Tuning a nanobody against the toxin MazF

The target is the toxin MazF from Lentilactobacillus: MKNNTIAIAFITYSDQVGKGKTRPVLIYKQDDAHYQLFKITTKYETKSEHIRKFYYKVQEWQEAGLNRPSWIDTSTLVDFHKEWQIIKVGKLQLDDIIGLDQFLESHRTEYL

The starting binder is a nanobody: QVQLVESGGGLAQAGGSLRLSCAASGRIDDDDLLAWFRQPPGKEREFVAAGTGSMDDTYYADSVKGRFTISRDNAKNTVYLQMNSLKPEDTAVYYCAALVRGRGSSYIAYLYWGQGTQVTVSS

Computed backbone of the complex, before any changes:
């Protein structure tokens, strides 16, 4: 799958072996063997300000294939093996591709 | 370990409705994903709709939003696609799919496909 694809994948919880949930993700980068994914969430208002600072608001979420107003959680890239099955549901729109890159650039020092 | 059988396809007039069914054999958990895809004549297979096994989260291709609805009857292990306001562009073979987690420590999910059912929408 190409970068900027919106997909649904099973994502494990970092602290629980074999546990996780099926959720929307963004394919942000990749190499020959792995996708590097950002998780997508609809839960913004219940999060602390420390967490929300990593959330990029998707502007054209309907056109991207999402069913609700959504945020890209940029706090962590999830390493995802390309042999694992996922379902493509859409793609990030051009304005959001640009906006996400600008968001990441302006927040570079906060990922330390 | 999962078999999927679609039914309910056929001929419809533009503006009409059809309801597709997908009978699943095998276990589909609340966190698995159930989906409908379609292949229009001479085109690649494309996403139509998806929902978690619980149907708490659903997703639709932009071309079908507001017209098509995915749902599930857990008691019968059946997935539905209600198709309203049909257009000639909806003419395709419709496929049911399931993304089902493997057991154990693996992160592997398995993608299962049905055989397809033809939908033809005339003007």
């Amino acid at each position: 799958m190409k970068n900027n694809t919106i997909a649904i994948a099973f994502i494990t919880y970092s602290d629980q072996v074999g546990k996780g949930k099926t959720r929307p993700v963004l394919i942000y980068k990749q190499d020959d063997a792995h996708y590097q994914l950002f998780k997508i969430t609809t839960k913004y208002e219940t999060k602390s300000e420390h967490i929300r600072k990593f959330y990029y608001k998707v502007q054209e979420w309907q056109e991207a294939g999402l069913n609700r107003p959504s945020w890209i959680d940029t706090s962590t890239l999830v390493d995802f093996h390309k042999e694992w099955q996922i379902i493509k549901v859409g793609k990030l729109q051009l304005d959001d591709i640009i906006g996400l890159d600008q968001f990441l650039e302006s927040h570079r020092t906060e990922y330390l | 370990q999962v078999q999927l059988v679609e039914s309910g396809g056929g001929l419809a007039q533009a503006g009409g409705s059809l309801r597709l069914s997908c009978a699943a054999s095998g276990r589909i958990d609340d966190d698995d994903l159930l989906a409908w895809f379609r292949q229009p004549p001479g085109k690649e297979r494309e996403f139509v709709a998806a929902g978690t096994g619980s149907m708490d989260d659903t997703y639709y291709a932009d071309s079908v939003k507001g017209r098509f609805t995915i749902s599930r009857d857990n008691a019968k292990n059946t997935v539905y696609l209600q198709m309203n306001s049909l257009k000639p562009e909806d003419t395709a073979v419709y496929y049911c799919a399931a993304l089902v987690r493997g057991r154990g420590s693996s992160y592997i999910a398995y993608l299962y496909w049905g055989q397809g059912t033809q939908v033809t929408v005339s003007s």

The site spans target strands bearing I8, F10, T12, T22, I87 and V89, with one loop presenting N67 and R68 and another W84 and Q85. The binder's CDR1 lies by T22, CDR2 meets N67 and R68, and CDR3 reaches F10, W84, Q85 and I87. Its framework residues F37 and F47 rest on I87 and V89. Numbering runs sequentially along each chain and follows no antibody scheme. Every structure and outcome here is a computed view of the interface, with no laboratory measurement behind it.

With I108N/A109S in place, the binder is predicted to outbind the starting design. Both changes are in CDR3. The binder's I108 only grazes target W84, whereas asparagine rests against it and forms a hydrogen bond. S109 lightly touches target F10 and Q85. Elsewhere, binder R101 gains a hydrogen bond to the target's G18 backbone, while binder L33 loses target T22 and binder K65 loses its bond to the target's L66 backbone. Small polar groups plausibly suit this edge of the site, though neither change can be credited alone. Both are carried forward.

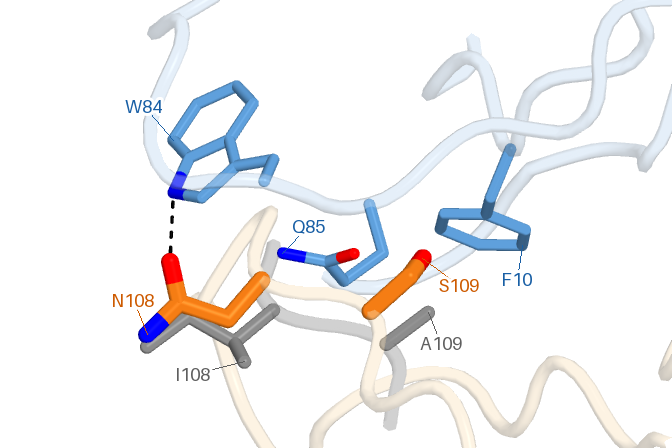
I108N/A109S beside target F10, W84 and Q85, with old side chains in gray, new ones in orange and target residues in blue. Dashes in these pictures mark polar contacts in a single prediction; the description keeps to bonds found in a majority of the models.

In the D31A/L99I variant, the predicted interaction with the target is weakened. CDR1 position 31 bonds to target T22 through its backbone, so alanine keeps that link. In CDR3, isoleucine meets the same target residues as L99, namely Q85, I86 and I87. However, target I87 loses binder L111 and picks up F47. Isoleucine branches closer to the backbone and may disturb the local fit, but the lost aspartate could also matter. The pair is dropped.

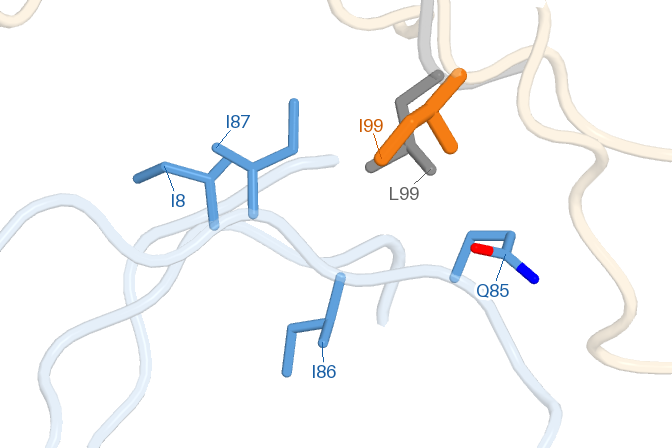
L99I with target I8, Q85, I86 and I87.

If S109D goes ahead, the best design so far is expected to remain the better binder. Aspartate brushes target F10 and Q85 just as serine does, but neighboring binder N108 loses its hydrogen bond to target W84, even as binder L33 regains T22. A carboxylate is costly to strip of water and may sit poorly beside an aromatic ring. Serine stays.

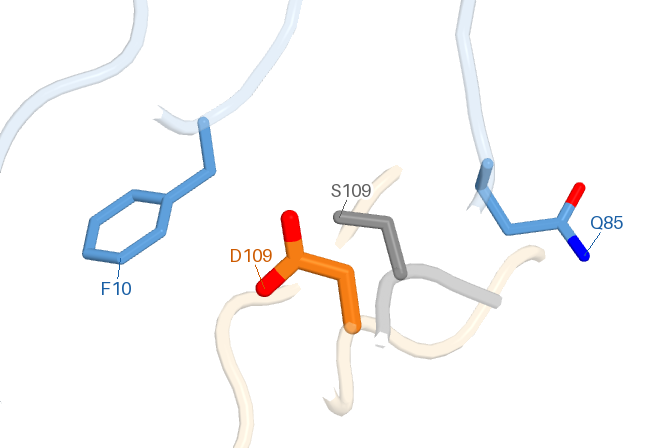
S109D with target F10 and Q85.

Next comes S109D/L111D, and the result is a far looser predicted binder than the best design so far. The model cannot place it reliably on the target. L111, in the binder's CDR3, ordinarily lies against target Q85 and I87, so aspartate would bring a charge to a hydrophobic contact. Since S109D alone costs less, the extra damage points to L111D, at least in this combination.

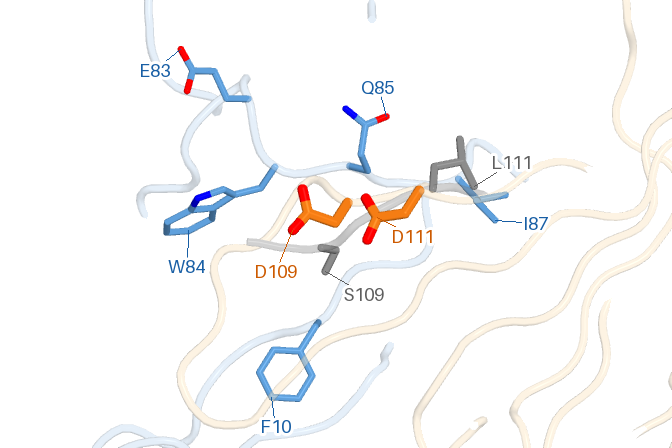
S109D/L111D laid onto the earlier design's pose, near target F10, W84, Q85 and I87.

Carrying L99P, the binder is predicted to be much weaker than the best design so far. Leucine lies along target Q85, I86 and I87, and with proline no dependable binding arrangement emerges. Proline has less reach, lacks a backbone NH and restricts the chain's geometry. Either the lost packing or a distorted base of CDR3 could explain why this single change costs so much.

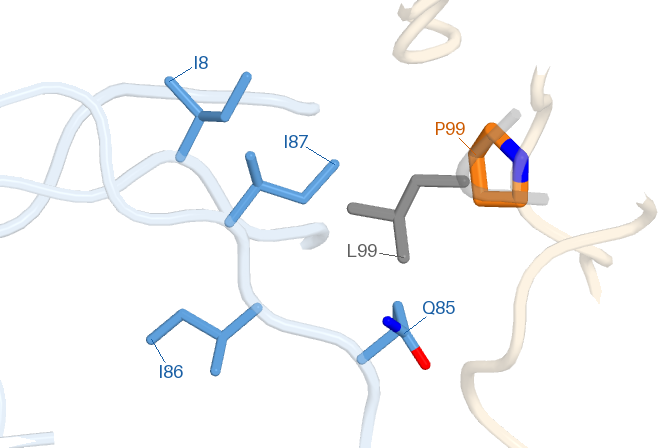
L99P with target I8, Q85, I86 and I87.

With Y107I in place, the binder appears in the prediction to roughly match the best design so far. Isoleucine takes over the contacts that this CDR3 tyrosine makes with target T12 and W84, and binder D57 gains a hydrogen bond to target N67. The ring and hydroxyl therefore seem dispensable here. With no clear gain, tyrosine is retained.

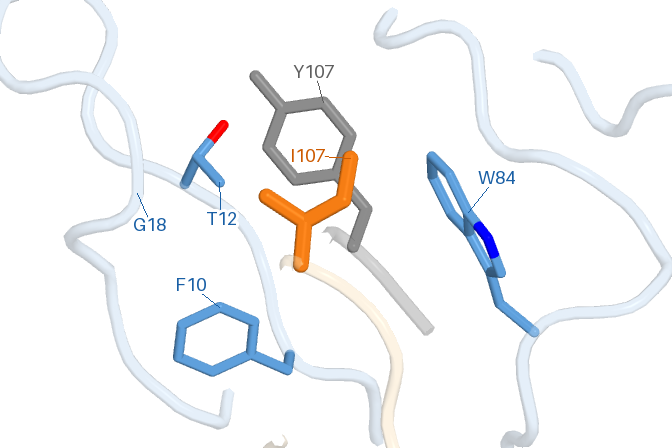
Y107I with target F10, T12, G18 and W84.

In the D32N/Y59I variant, the modelled interaction is greatly weakened, and the binder's position becomes uncertain. D32 in CDR1 has no lasting contact with the target, whereas Y59 in CDR2 lies against target I8 and N67. Isoleucine is hydrophobic but may be too short to replace a ring spanning strand and loop. That makes Y59I the likelier cause, although D32N could act indirectly through the shape of CDR1.

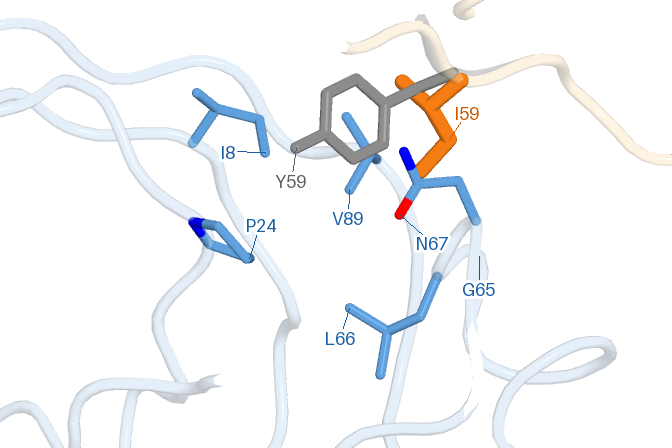
Y59I laid onto the earlier design's pose, near target I8, P24, N67 and V89.

If Y107V/S109D is adopted, the best design so far is expected to bind better than the variant. Valine keeps target T12 and W84 and adds F10, and aspartate now presses against F10 and Q85. Binder L111, however, loses target I87. Closer contact at the changed positions need not mean a better interface. The setback resembles that of S109D alone, so it offers little evidence against valine.

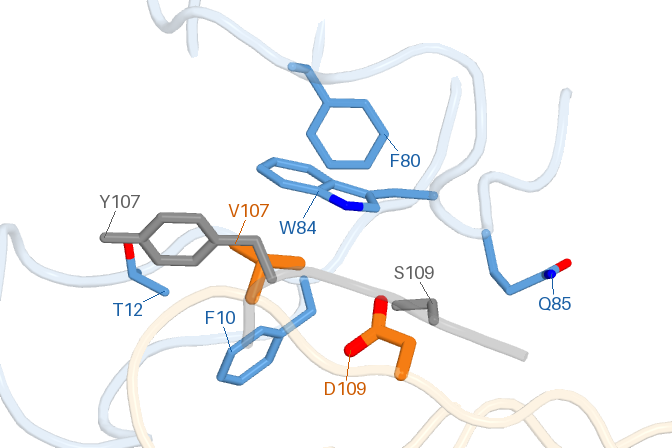
Y107V/S109D with target F10, T12, W84 and Q85.

The next variant is D31W/Y59N, predicted to be a far looser binder than the best design so far. No trustworthy complex is found. The binder's backbone bond from position 31 to target T22 needs no particular side chain, but tryptophan could crowd it. Asparagine at 59 gives up the broad ring that covers target I8 and N67. Either change could be responsible.

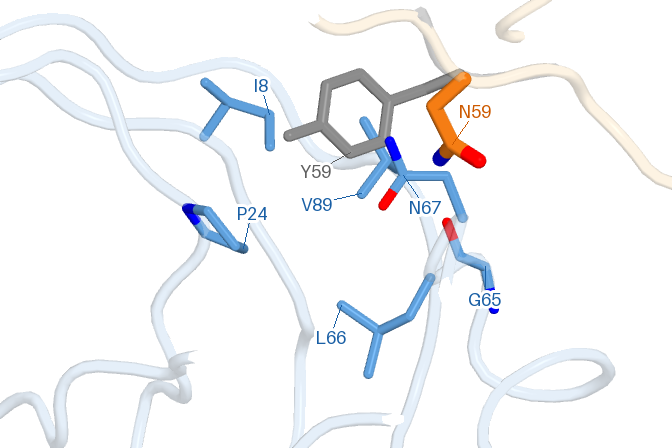
Y59N laid onto the earlier design's pose, near target I8, P24, N67 and V89.

Carrying Y59T/S109H, the binder is expected to be much weaker than the best design so far, and it has no settled placement. Threonine keeps a hydroxyl at binder position 59, but lacks tyrosine's reach across target I8 and N67. Histidine puts a ring where little S109 skims target F10 and Q85. A gap at one position and crowding at the other are both plausible, and this pair cannot separate them.

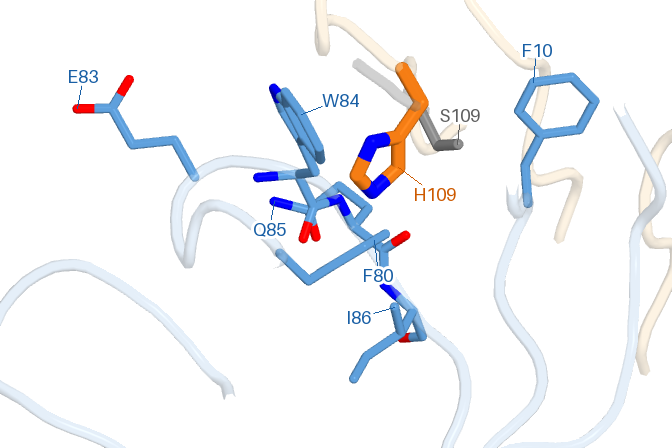
S109H laid onto the earlier design's pose, near target F10, F80, W84 and Q85.

With R101L in place, the binder is predicted to outbind the best design so far. In CDR3, arginine leans on target F10 and hydrogen-bonds to the G18 backbone. Leucine gives up that bond, keeps F10, and settles against G18 and K19. CDR1 also engages more closely: binder D31 adds contact with target K21 and a backbone-to-backbone bond with T22, and binder L33 returns to T22. Binder Y107, meanwhile, loses target T12. A medium hydrophobic side chain seems to suit F10, and removing a positive charge near target lysines may help. R101L is carried forward.

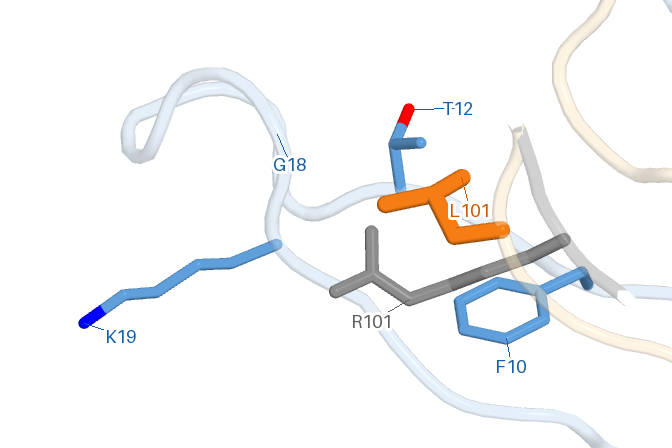
R101L with target F10, T12, G18 and K19.

In the L99Q/S109N variant, the computed interaction is severely weakened, leaving no reliable picture of the complex. In the best design so far, binder L99 rests on target Q85 and I87, and binder S109 now hydrogen-bonds to the Q85 backbone. Glutamine would bring a polar amide against I87, while asparagine might not reproduce serine's short bond. Their separate costs are unknown.

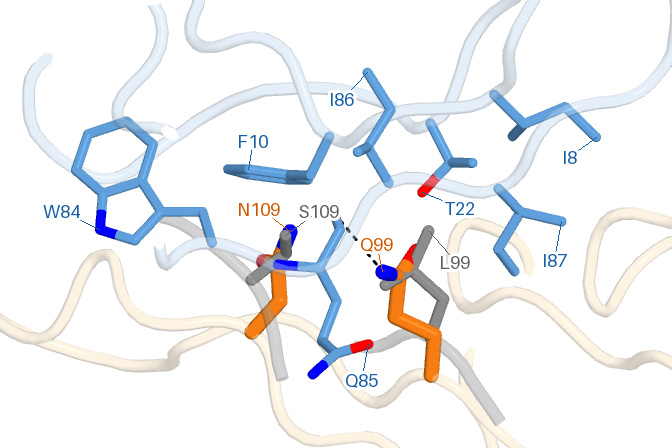
L99Q/S109N with target I8, F10, W84, Q85 and I87.

If L99S/Y107T goes ahead, the best design so far is expected to be by far the better binder. The model finds no convincing fit for the variant. Binder Y107 has no persistent target contact at this stage, and it tolerated isoleucine earlier, so suspicion falls mainly on L99S. Serine would remove most of the nonpolar surface that leucine offers to target Q85 and I87.

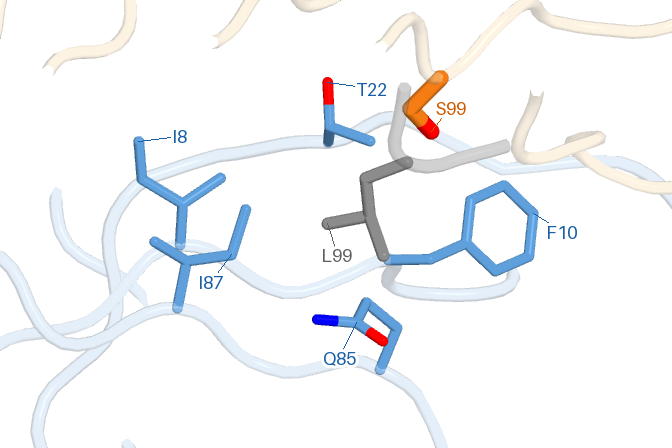
L99S with target I8, F10, T22, Q85 and I87.

D56E/L101W is evaluated next, and it gives a far looser predicted binder than the best design so far, with no dependable placement. D56 in CDR2 bonds to target R68 through its own backbone, which glutamate could in principle also do. Tryptophan is much bulkier than the leucine nestled against target F10, G18 and K19. Crowding at 101 is a reasonable inference, though D56E is not cleared.

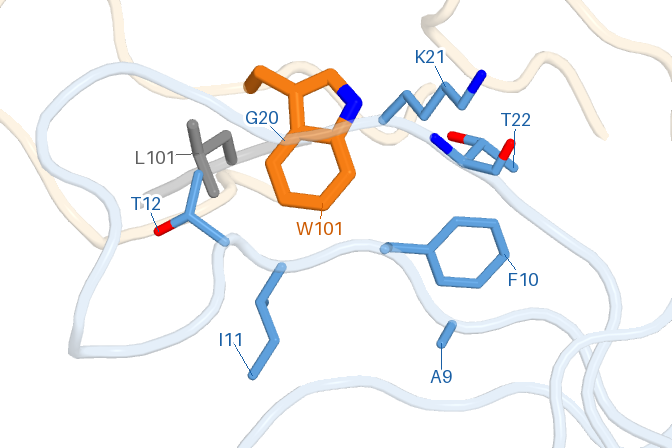
L101W with target F10, T12, G20, K21 and T22.

Carrying D57F/Y110D, the binder is predicted to be much weaker than the best design so far, and its docking is unresolved. D57 in CDR2 forms a salt bridge with target R68 and a hydrogen bond with N67, and a phenylalanine side chain can do neither. Y110 in CDR3 only skims target Q85. Losing the charge pair is the more obvious explanation, but the new charge at 110 may contribute.

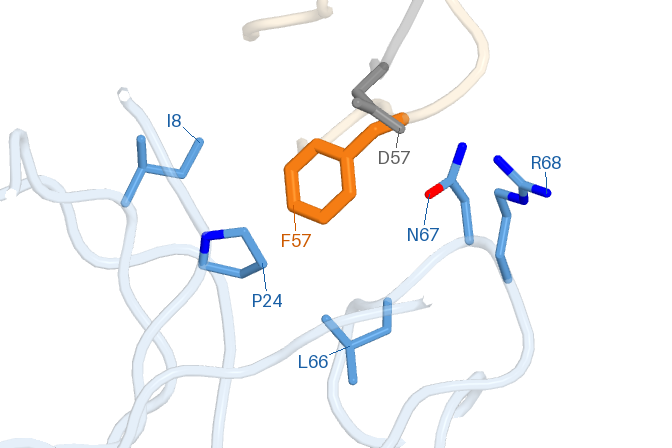
D57F with target I8, P24, N67 and R68.

With Y59V/L101N in place, the binder is predicted to fall far short of the best design so far. Its position on the target is again uncertain. Binder Y59 here covers target I8, N67 and V89, a spread that valine is unlikely to span. Asparagine at 101 is close to leucine in size but offers a polar amide to target F10. Both changes shed nonpolar surface, so neither can be singled out.

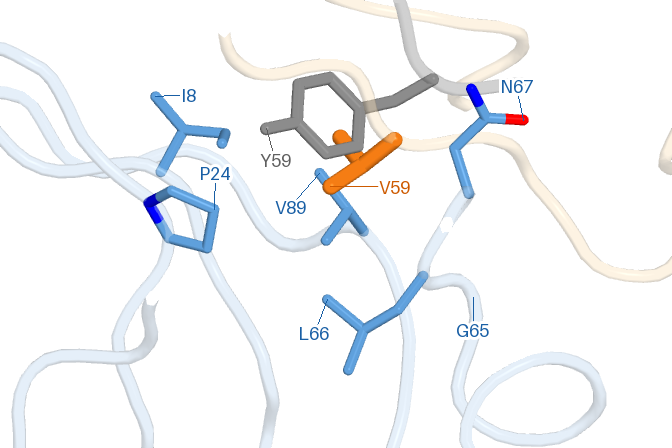
Y59V with target I8, P24, N67 and V89.

In the R103P/Y110H variant, the predicted interaction is greatly strengthened. The changed CDR3 residues themselves do little at the interface: neither arginine nor proline at 103 holds a target contact, and histidine at 110 grazes target Q85 as tyrosine does. The differences appear nearby. Binder L99 trades target Q85 for I8, while binder S109 gains a hydrogen bond to the target's F10 backbone and contact with F80. Proline may stiffen the loop in a useful shape, or histidine may let it sit differently, but the credit belongs to the pair. Both are carried forward.

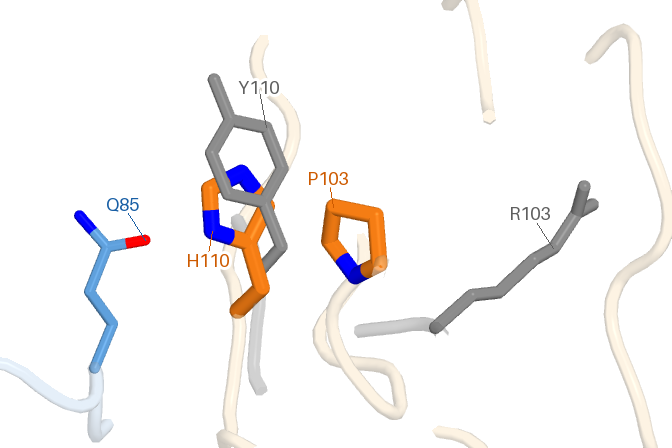
R103P/Y110H with target Q85.

If Y59I is made alone, the best design so far is expected to remain much the better binder. Without the tyrosine against target I8 and N67, the model cannot seat the nanobody with confidence. This time no second change shares the blame. Hydrophobicity alone seems insufficient at binder position 59, and a need for tyrosine's long, flat side chain would also fit the asparagine, threonine and valine variants.

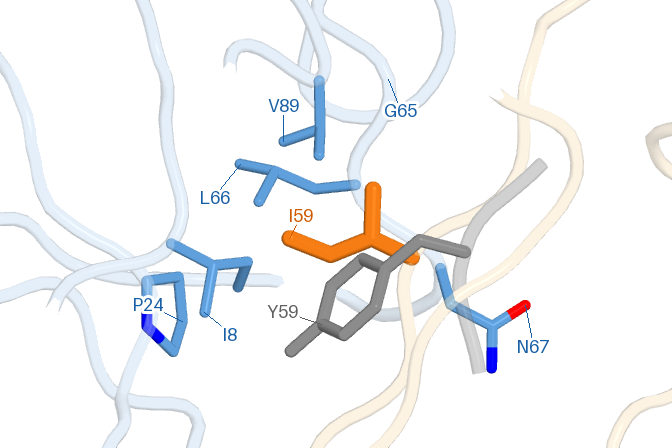
Y59I with target I8, P24, N67 and V89.

With S106N/S109D under evaluation, the result is a far looser predicted binder than the best design so far, lacking any reliable bound arrangement. S106 in CDR3 only brushes target W84. Binder S109, by now, hydrogen-bonds to the backbones of target F10 and Q85 and tucks against F10 and F80. Aspartate would bring a charge among those rings, and its side chain cannot normally donate a hydrogen bond. The tighter setting may explain why the loss exceeds that of S109D earlier, though S106N could also contribute.

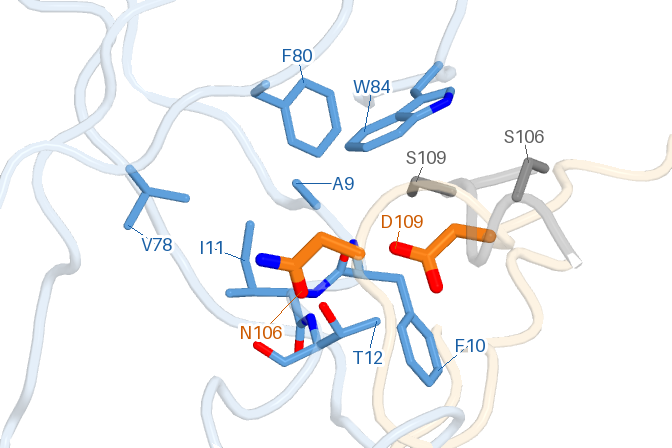
S106N/S109D laid onto the earlier design's pose, near target F10, T12, F80 and W84.

The best design overall carries R101L/R103P/I108N/A109S/Y110H, all in CDR3. It has a confidently modelled interface and is predicted to bind far better than the start: QVQLVESGGGLAQAGGSLRLSCAASGRIDDDDLLAWFRQPPGKEREFVAAGTGSMDDTYYADSVKGRFTISRDNAKNTVYLQMNSLKPEDTAVYYCAALVLGPGSSYNSHLYWGQGTQVTVSS

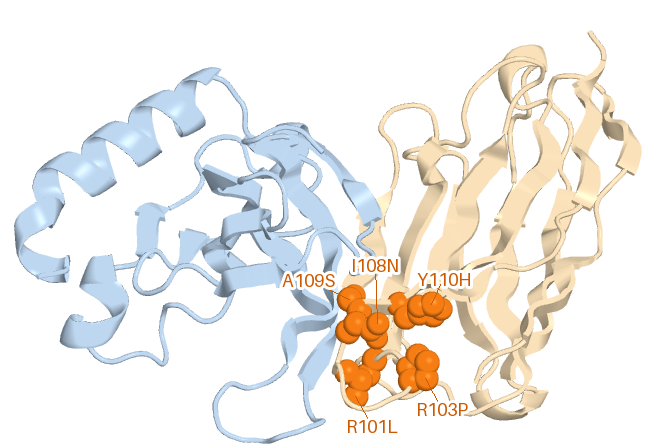
The whole final complex, with the target in pale blue, the binder in pale orange and side chains that differ from the start as orange spheres.

The predictions favor a binder that covers the target's hydrophobic strands with well-fitted side chains. Binder Y59 against target I8 and N67, and L99 against I8, A9, T22 and I87, have the clearest support. Leucine is also favored at 101, beside target F10 and G18, and at 111, beside Q85 and I87. Binder L33, F37 and F47 complete this surface, though they are never varied.

Around it, the favored design places a small, neutral serine at 109 to bond with the target's F10 and Q85 backbones, asparagine at 108 against W84, and aspartate at 57 opposite R68. The binder's backbone supplies further bonds, from 31 to target T22, 56 to R68 and 58 to N67. P103 and H110 are favored together, apparently through loop shape, while position 107 seems more forgiving.

The predictions argue against shortening Y59, putting proline at 99, and adding negative charge at 109 or 111. With less certainty, because the evidence comes from paired changes, they also discourage polar residues at 99 or 101, large rings at 101 or 109, and loss of the charge at 57.